Side-chain substitutions in a minibinder against Xre

The target is the HTH-type transcriptional regulator Xre.

Target sequence: MSSFSERLKELRLEKRLTQEELAEKFYLNKSSISRYERGQQVPELELLKKIADFFGVGTDFLLGKSDMRIPYKEAPEKTEEDIDLWLSKTDGYKELPEEEREIISSIAKKLLEKHRKEK

Starting minibinder sequence: SMSPAERAAEAAMIRRGLRQLRAFLAELQRMLDAVEAIKEARGGKDPELSDALQKLYFWMVPVVIQILSRERRLRGLQ

Here is the predicted structure of the unmutated complex.
Amino acid sequence: MSSFSERLKELRLEKRLTQEELAEKFYLNKSSISRYERGQQVPELELLKKIADFFGVGTDFLLGKSDMRIPYKEAPEKTEEDIDLWLSKTDGYKELPEEEREIISSIAKKLLEKHRKEK
Amino acid sequence: SMSPAERAAEAAMIRRGLRQLRAFLAELQRMLDAVEAIKEARGGKDPELSDALQKLYFWMVPVVIQILSRERRLRGLQ
Repeated sequence: MSSFSERLKELRLEKRLTQEELAEKFYLNKSSISRYERGQQVPELELLKKIADFFGVGTDFLLGKSDMRIPYKEAPEKTEEDIDLWLSKTDGYKELPEEEREIISSIAKKLLEKHRKEK
Repeated sequence: SMSPAERAAEAAMIRRGLRQLRAFLAELQRMLDAVEAIKEARGGKDPELSDALQKLYFWMVPVVIQILSRERRLRGLQ
């Protein structure tokens, strides 16, 4: 399994971010990201969770405890607005063509409506 | 810009991730099929099984999104 440092670098490069750009997302300096990617430091749990959320992955994946990127706990509960927000936070969603995003959004909203009717 | 070696390394990384995502999607599909079969055997209306189906469908959505996006990234490297 890849280490935290390797997975952080992999995720950053997938989003085409520099270390400085990534650091700015979390109110860190560039040297903090550099130390993380060189394996010299691991962030505290709360920052780790924010990083995992930003990349749309589980903390277990980011720490190298799992090969599964998908966070299990982000399922929508209440509204179509919650679904669109949840989708927008899913890694890769914004990279999809608008037509594909609309189809996925429609399906997810139908799934929520179906669940409400079966209560 | 990426060198040929850097593109190959990124492509290999993406292919590894795709194998993992596709395996998880297949597992979710098998679980979904099993829950549907049990629900049908019980006569169709079972709130706990309906909730389980809903969770399985919602877990599949981000898996599909990540598969589609990784496939696009991979095509861009080739």

Every structure and every effect on binding described here is predicted by computation, not measured.

The first variant carries Q20N, in helix 1 of the binder, and the modelled interaction is essentially unchanged. Q20 rests against target D67, whereas asparagine, one methylene shorter, finds no lasting partner. Binder L21 also loses touch with target I70, while binder R73 packs more closely on target E14. The D67 contact appears dispensable. The starting design remains the parent, the sequence on which each variant is built and against which it is judged.

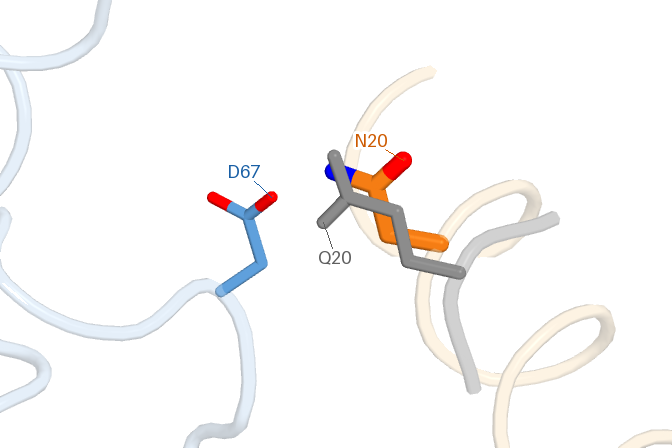
Q20N beside target D67, with the old side chain in gray, the new one in orange and the target in blue. Only one of the repeated predictions is pictured each time, with dashes for its possible hydrogen bonds; the text counts only contacts that most of the models share.

F24W, a turn further along helix 1, is computed to be neutral. Phenylalanine and tryptophan both lie against target M68, so the larger ring seems to add nothing useful. The parent keeps F24.

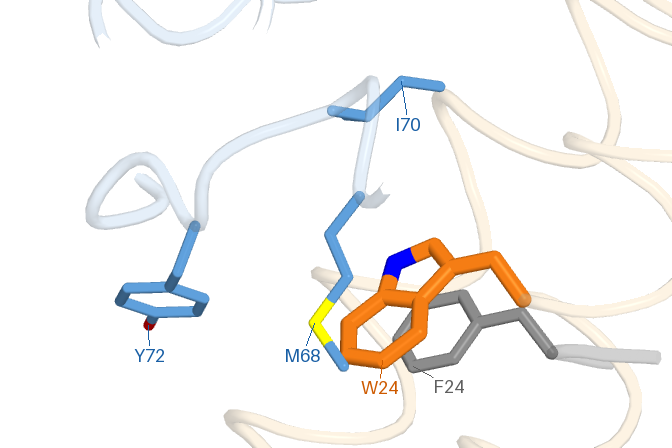
F24W with target M68, I70 and Y72.

In helix 2, I65L is expected to reduce affinity sharply. I65 sits among target T90, G92, Y93 and I104, but the leucine variant cannot be placed reliably on the target. The two side chains have the same volume and differ in where they branch, which suggests that this site is sensitive to shape as well as hydrophobicity. I65 stays.

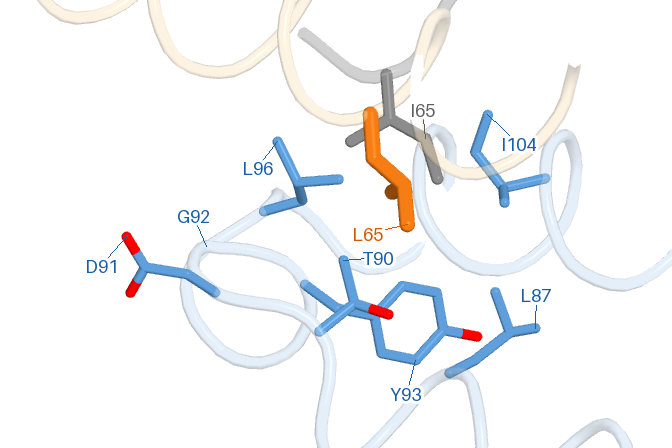
I65L among target T90, G92, Y93, L96 and I104.

With Q20I in helix 1, the modelled interaction gets much weaker. The glutamine that touched target D67 gives way to a branched hydrocarbon, and no dependable binding arrangement emerges. Losing that contact is an unlikely explanation, since Q20N loses it harmlessly. The contacts leave the size of this effect unexplained, and the variant is dropped.

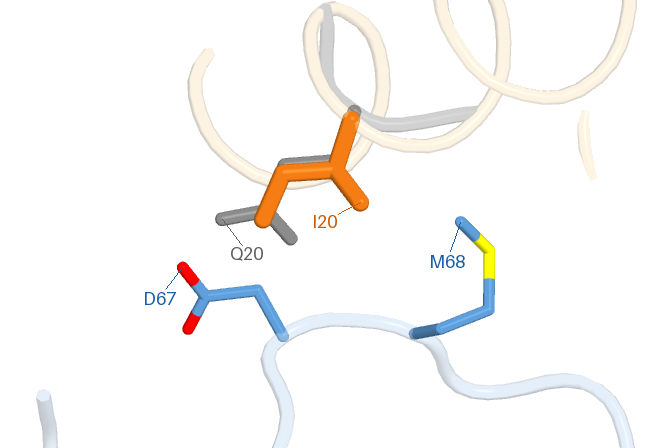
Q20I near target D67 and M68, with the variant laid onto the parent's pose.

The helix 2 substitution F58I leaves predicted affinity about where it was. The phenylalanine ring spans target A75, P76, W86, L111 and L112, and isoleucine retains only A75 and W86. Contacts from binder L21 to target I70 and from binder I65 to target G92 also lapse. A smaller hydrophobic group may cover enough of this patch, but it offers no advantage, so F58 is retained.

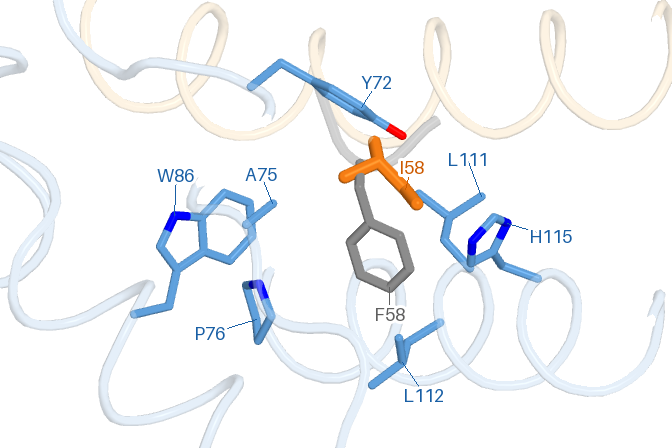
F58I with target A75, P76, W86, L111 and L112.

R73Y, near the end of helix 2, is expected neither to help nor to hurt. Arginine forms salt bridges with target E14, D91 and E95. Tyrosine instead leans on target L13 and R16 and hydrogen bonds to the L13 backbone, while binder W59 gains a hydrogen bond to the backbone of target I70. The new contacts may offset the old, or the salt bridges may be worth little to begin with. The parent is unchanged.

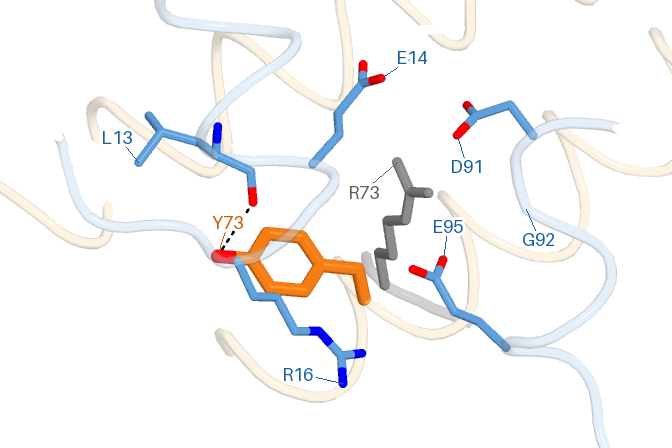
R73Y with target L13, E14, R16, D91 and E95.

L68F, also in helix 2, is computed to be unfavorable. Leucine only grazes target L96, E100 and I104, and with phenylalanine the placement of the binder becomes uncertain. A rigid ring may not fit where leucine does, although there is no trustworthy structure to confirm this. Light contact need not mean spare room, and L68 is kept.

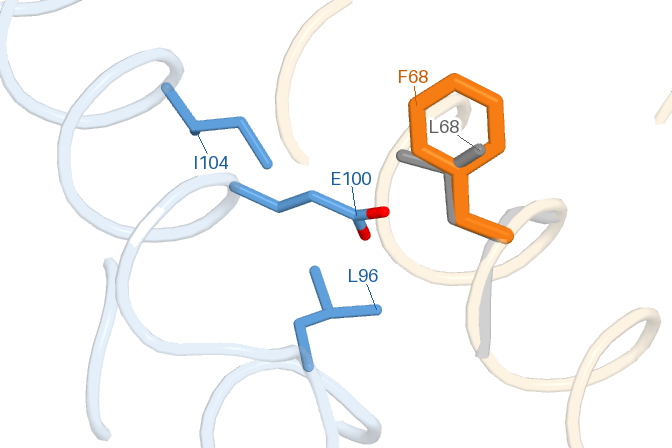
L68F near target L96, E100 and I104, with the variant superimposed on the parent's pose.

With Q54Y, toward the start of helix 2, the modelled interaction gets much stronger. Glutamine touches target H115 and hydrogen bonds to the backbone of target L111. Tyrosine packs against L111, L112 and H115 on that target helix and also reaches A75 and P76 in a target loop, hydrogen bonding to the P76 backbone. Its broad ring and polar tip plausibly suit a site that offers both nonpolar surface and a backbone carbonyl.

The neighbors adjust too. Binder W59 gains contact with target P71 and a hydrogen bond to the backbone of target I70. Binder F58 gives up target L112, and binder D51 comes near the similarly charged target E77, but any cost is apparently outweighed. This variant becomes the parent.

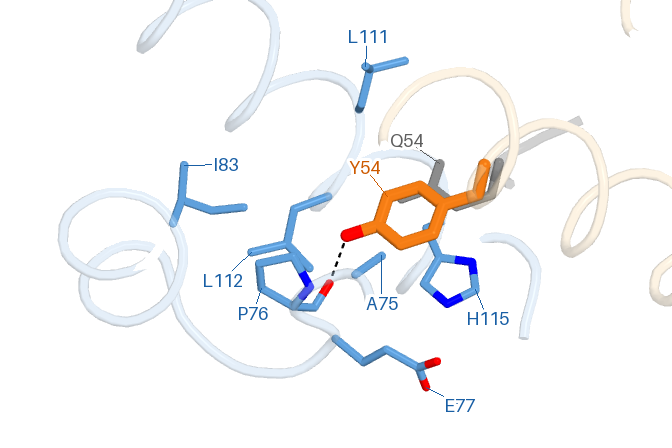
Q54Y among target A75, P76, L111, L112 and H115.

On this background, M13R in helix 1 is expected to hurt. Methionine lies against target E10 and L13, while arginine holds no persistent contact, despite the acidic residue nearby. Farther away, binder Y54 loses its packing on target P76. Nonpolar contact seems more useful here than a possible charge pair, and M13 remains.

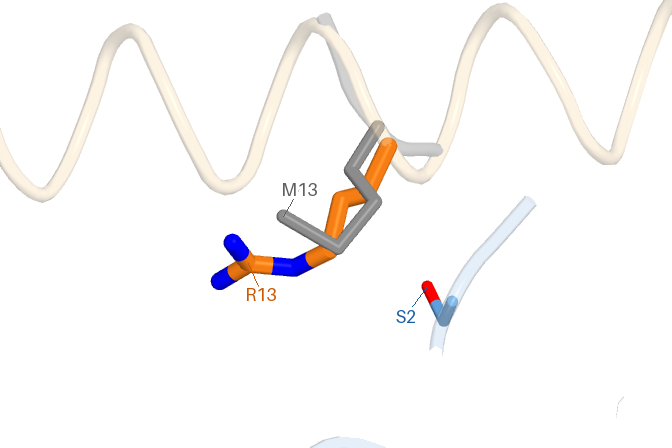
M13R with target S2, showing the parent binder laid onto the variant's pose.

Shortening a helix 2 side chain with I65V is expected to reduce affinity. Valine still meets target T90, G92, Y93 and I104 but falls short of target L96, which isoleucine reaches in this parent. Binder Y54 again slips from its packing on target P76. Taken with I65L, the result suggests that the site needs both the length and the branching pattern of isoleucine, which the parent retains.

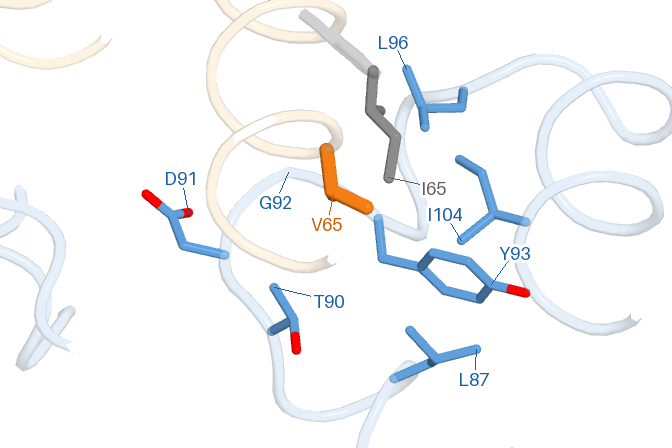
I65V surrounded by target T90, G92, Y93, L96 and I104.

The modelled interaction gets weaker with K55Y in helix 2. Lysine packs against target Y72, but the new tyrosine settles on nothing. The salt bridge from binder R16 to target E10 also disappears, and a new hydrogen bond from binder D51 to target H115 evidently does not compensate. A flexible chain may follow the Y72 surface more easily than a second ring can. K55 is kept.

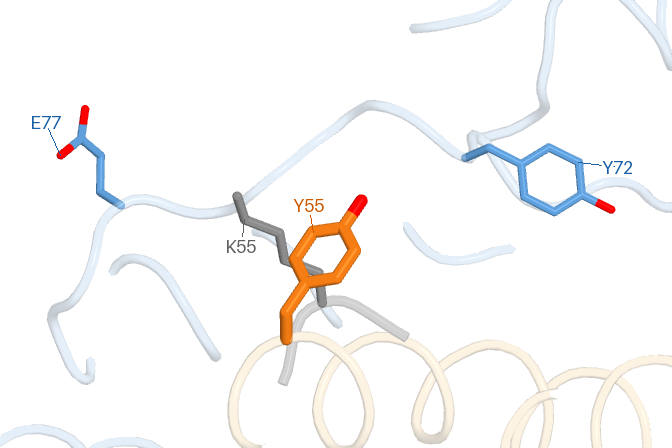
K55Y beside target Y72 and E77.

Q20K, in helix 1, is computed to be unfavorable. In the current parent, glutamine only brushes target F61 and R69, and lysine forms a salt bridge with target D67. However, binder R16 loses its bridge to target E10, and binder W59 loses both its packing on target M68 and its hydrogen bond to the target I70 backbone. An attractive local pair seems to come at the expense of contacts elsewhere, so the substitution is set aside.

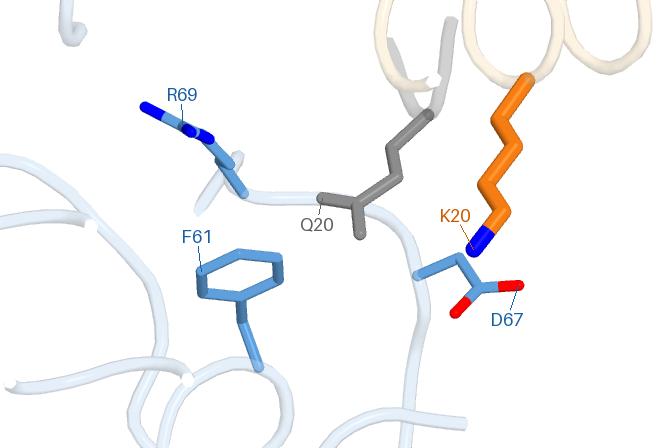
Q20K with target F61, D67 and R69.

W59Q in helix 2 makes little difference to predicted affinity. Tryptophan covers target M68, P71 and Y72 and bonds to the backbone of target I70. Glutamine maintains none of this, and binder K55 also leaves target Y72. The contacts do not explain why so much can be lost so cheaply, and the result cautions against blaming the Q20K outcome on W59 alone. The parent keeps its tryptophan.

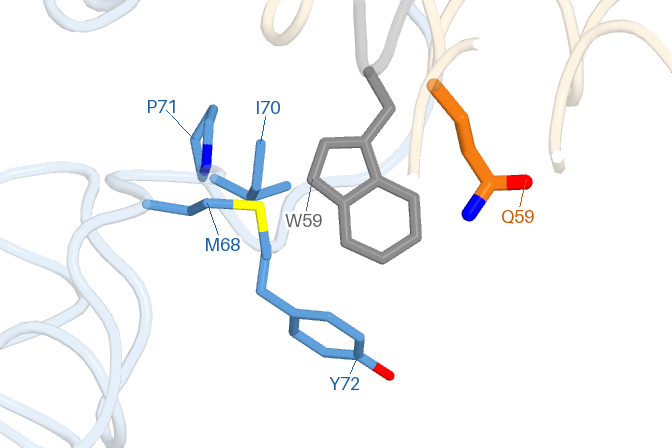
W59Q alongside target M68, I70, P71 and Y72.

Y54M is expected to hurt binding. From its place on helix 2, methionine preserves the packing on target L111, L112 and H115 but loses target A75 and P76, including the backbone hydrogen bond. Binder W59 and I65 shed contacts as well. Like glutamine before it, methionine engages only the helical side of the site, which supports the idea that tyrosine helps by joining the target's helix and loop. Y54 stays.

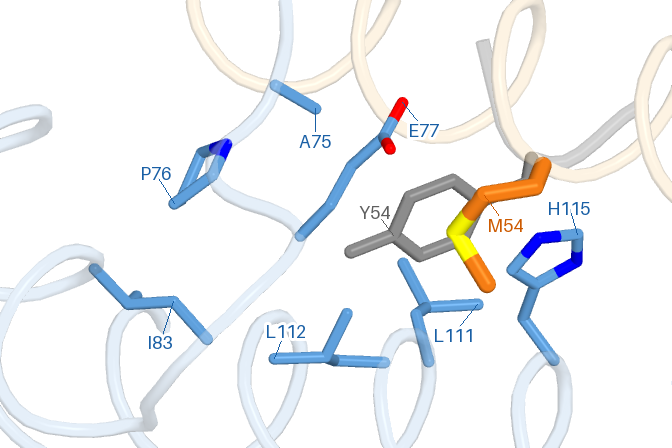
Y54M among target A75, P76, L111, L112 and H115.

In helix 1, G17I is expected to enhance affinity. Glycine, with no side chain, hardly reaches target R69, whereas isoleucine packs against both R69 and target E14. These charged residues have nonpolar stems that a hydrocarbon can cover, and replacing glycine may also steady the binder helix. Contacts from binder M13 to target L13 and from binder D51 to target H115 are lost, but the variant becomes the parent, now carrying I17 and Y54.

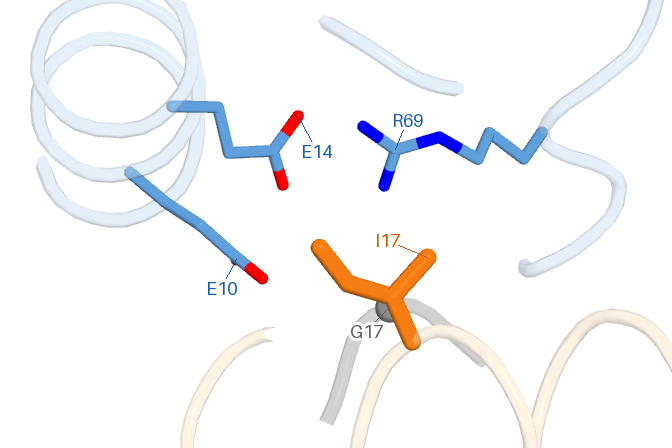
G17I with target E10, E14 and R69.

The modelled interaction gets stronger with F24Q in helix 1. Phenylalanine contacts only target M68. Glutamine keeps that contact, adds target I70 and hydrogen bonds to the backbone of target R69 and I70. Since tryptophan made no difference here in the starting design, an amide that pairs with the loop backbone probably matters more than bulk.

Along the same helix, binder R16 gains a salt bridge to target E14, binder Q20 a hydrogen bond to target R69, and binder E27 a contact with target M68. Binder R70 loses its own bridge to target E14. Q24 joins I17 and Y54 in the parent.

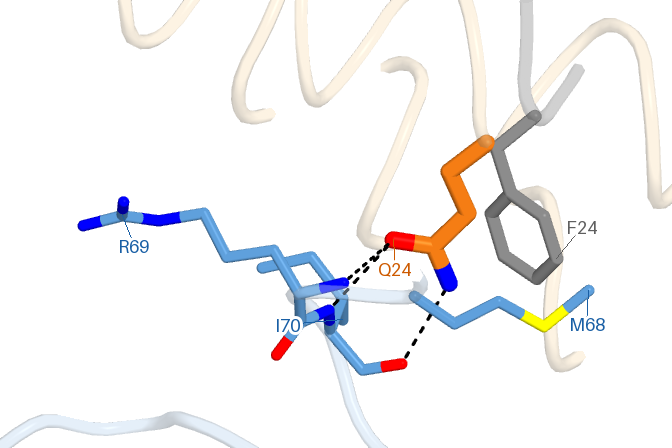
F24Q against target M68, R69 and I70.

Made in this parent, Q20I is computed to be roughly neutral. Glutamine now packs on target F61 and hydrogen bonds to target R69. Isoleucine simply rests against R69, and binder R16 loses its bridge to target E14. The same substitution was strongly unfavorable in the starting design, so the substitutions adopted since then may together make the pose more tolerant. Q20 is retained.

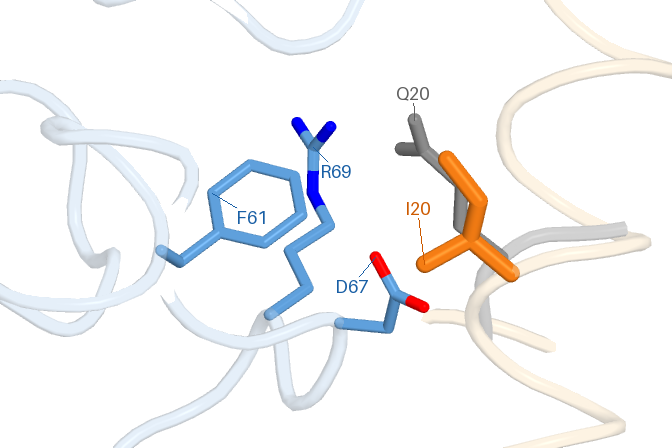
Q20I with target F61, D67 and R69.

E27T, further along helix 1, has no appreciable effect on the modelled interaction. Glutamate lies against target M68, which the shorter threonine scarcely reaches, and the salt bridge from binder R16 to target E10 is lost. Neither contact appears essential in this setting, and the parent stands.

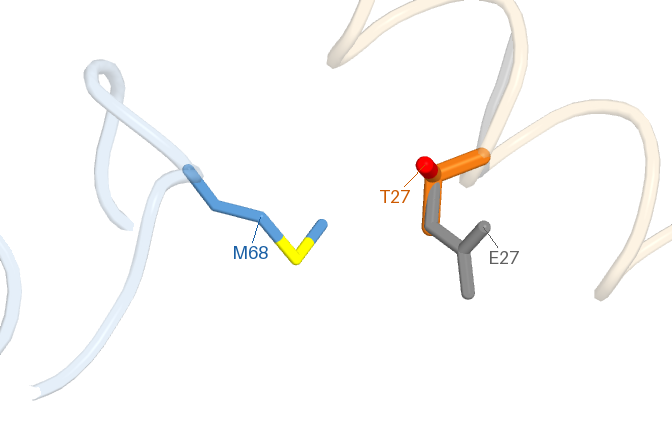
E27T beside target M68.

The best design of the series combines G17I, F24Q and Q54Y. Its predicted interaction is much stronger than that of the starting design, and its interface is modelled with confidence.

Final sequence: SMSPAERAAEAAMIRRILRQLRAQLAELQRMLDAVEAIKEARGGKDPELSDALYKLYFWMVPVVIQILSRERRLRGLQ

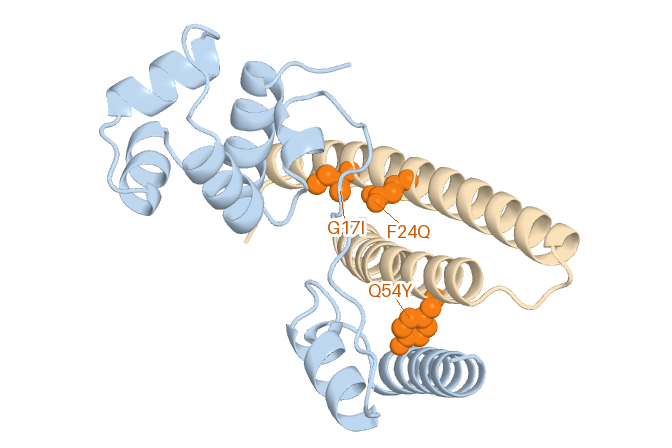
The final complex, with the target in pale blue, the binder in pale orange and the substituted side chains I17, Q24 and Y54 as orange spheres.

The predictions favor a binder that holds Xre at two sites along helix 2. Position 54 does best with tyrosine, which spans the target surface from L111, L112 and H115 to A75 and bonds to the P76 backbone. Position 65 does best with isoleucine, fitted among target T90, G92, Y93, L96 and I104, where even leucine and valine are disfavored. Between them, position 58 covers target W86 with either phenylalanine or isoleucine.

On helix 1, the predictions favor a hydrophobic side chain at 17, against target E14 and R69, and a glutamine at 24 that hydrogen bonds to the backbone of target R69 and I70. Binder positions 27, 59 and 73 tolerate the replacements tried, while the response at 20 depends on the surrounding sequence. The substitutions to avoid include aromatic rings in place of binder K55 or L68, and added positive charge at 13 or 20, even with acidic target residues nearby. Overall, the computed gains come with well-fitted packing and hydrogen bonds to the backbone of the target's loop.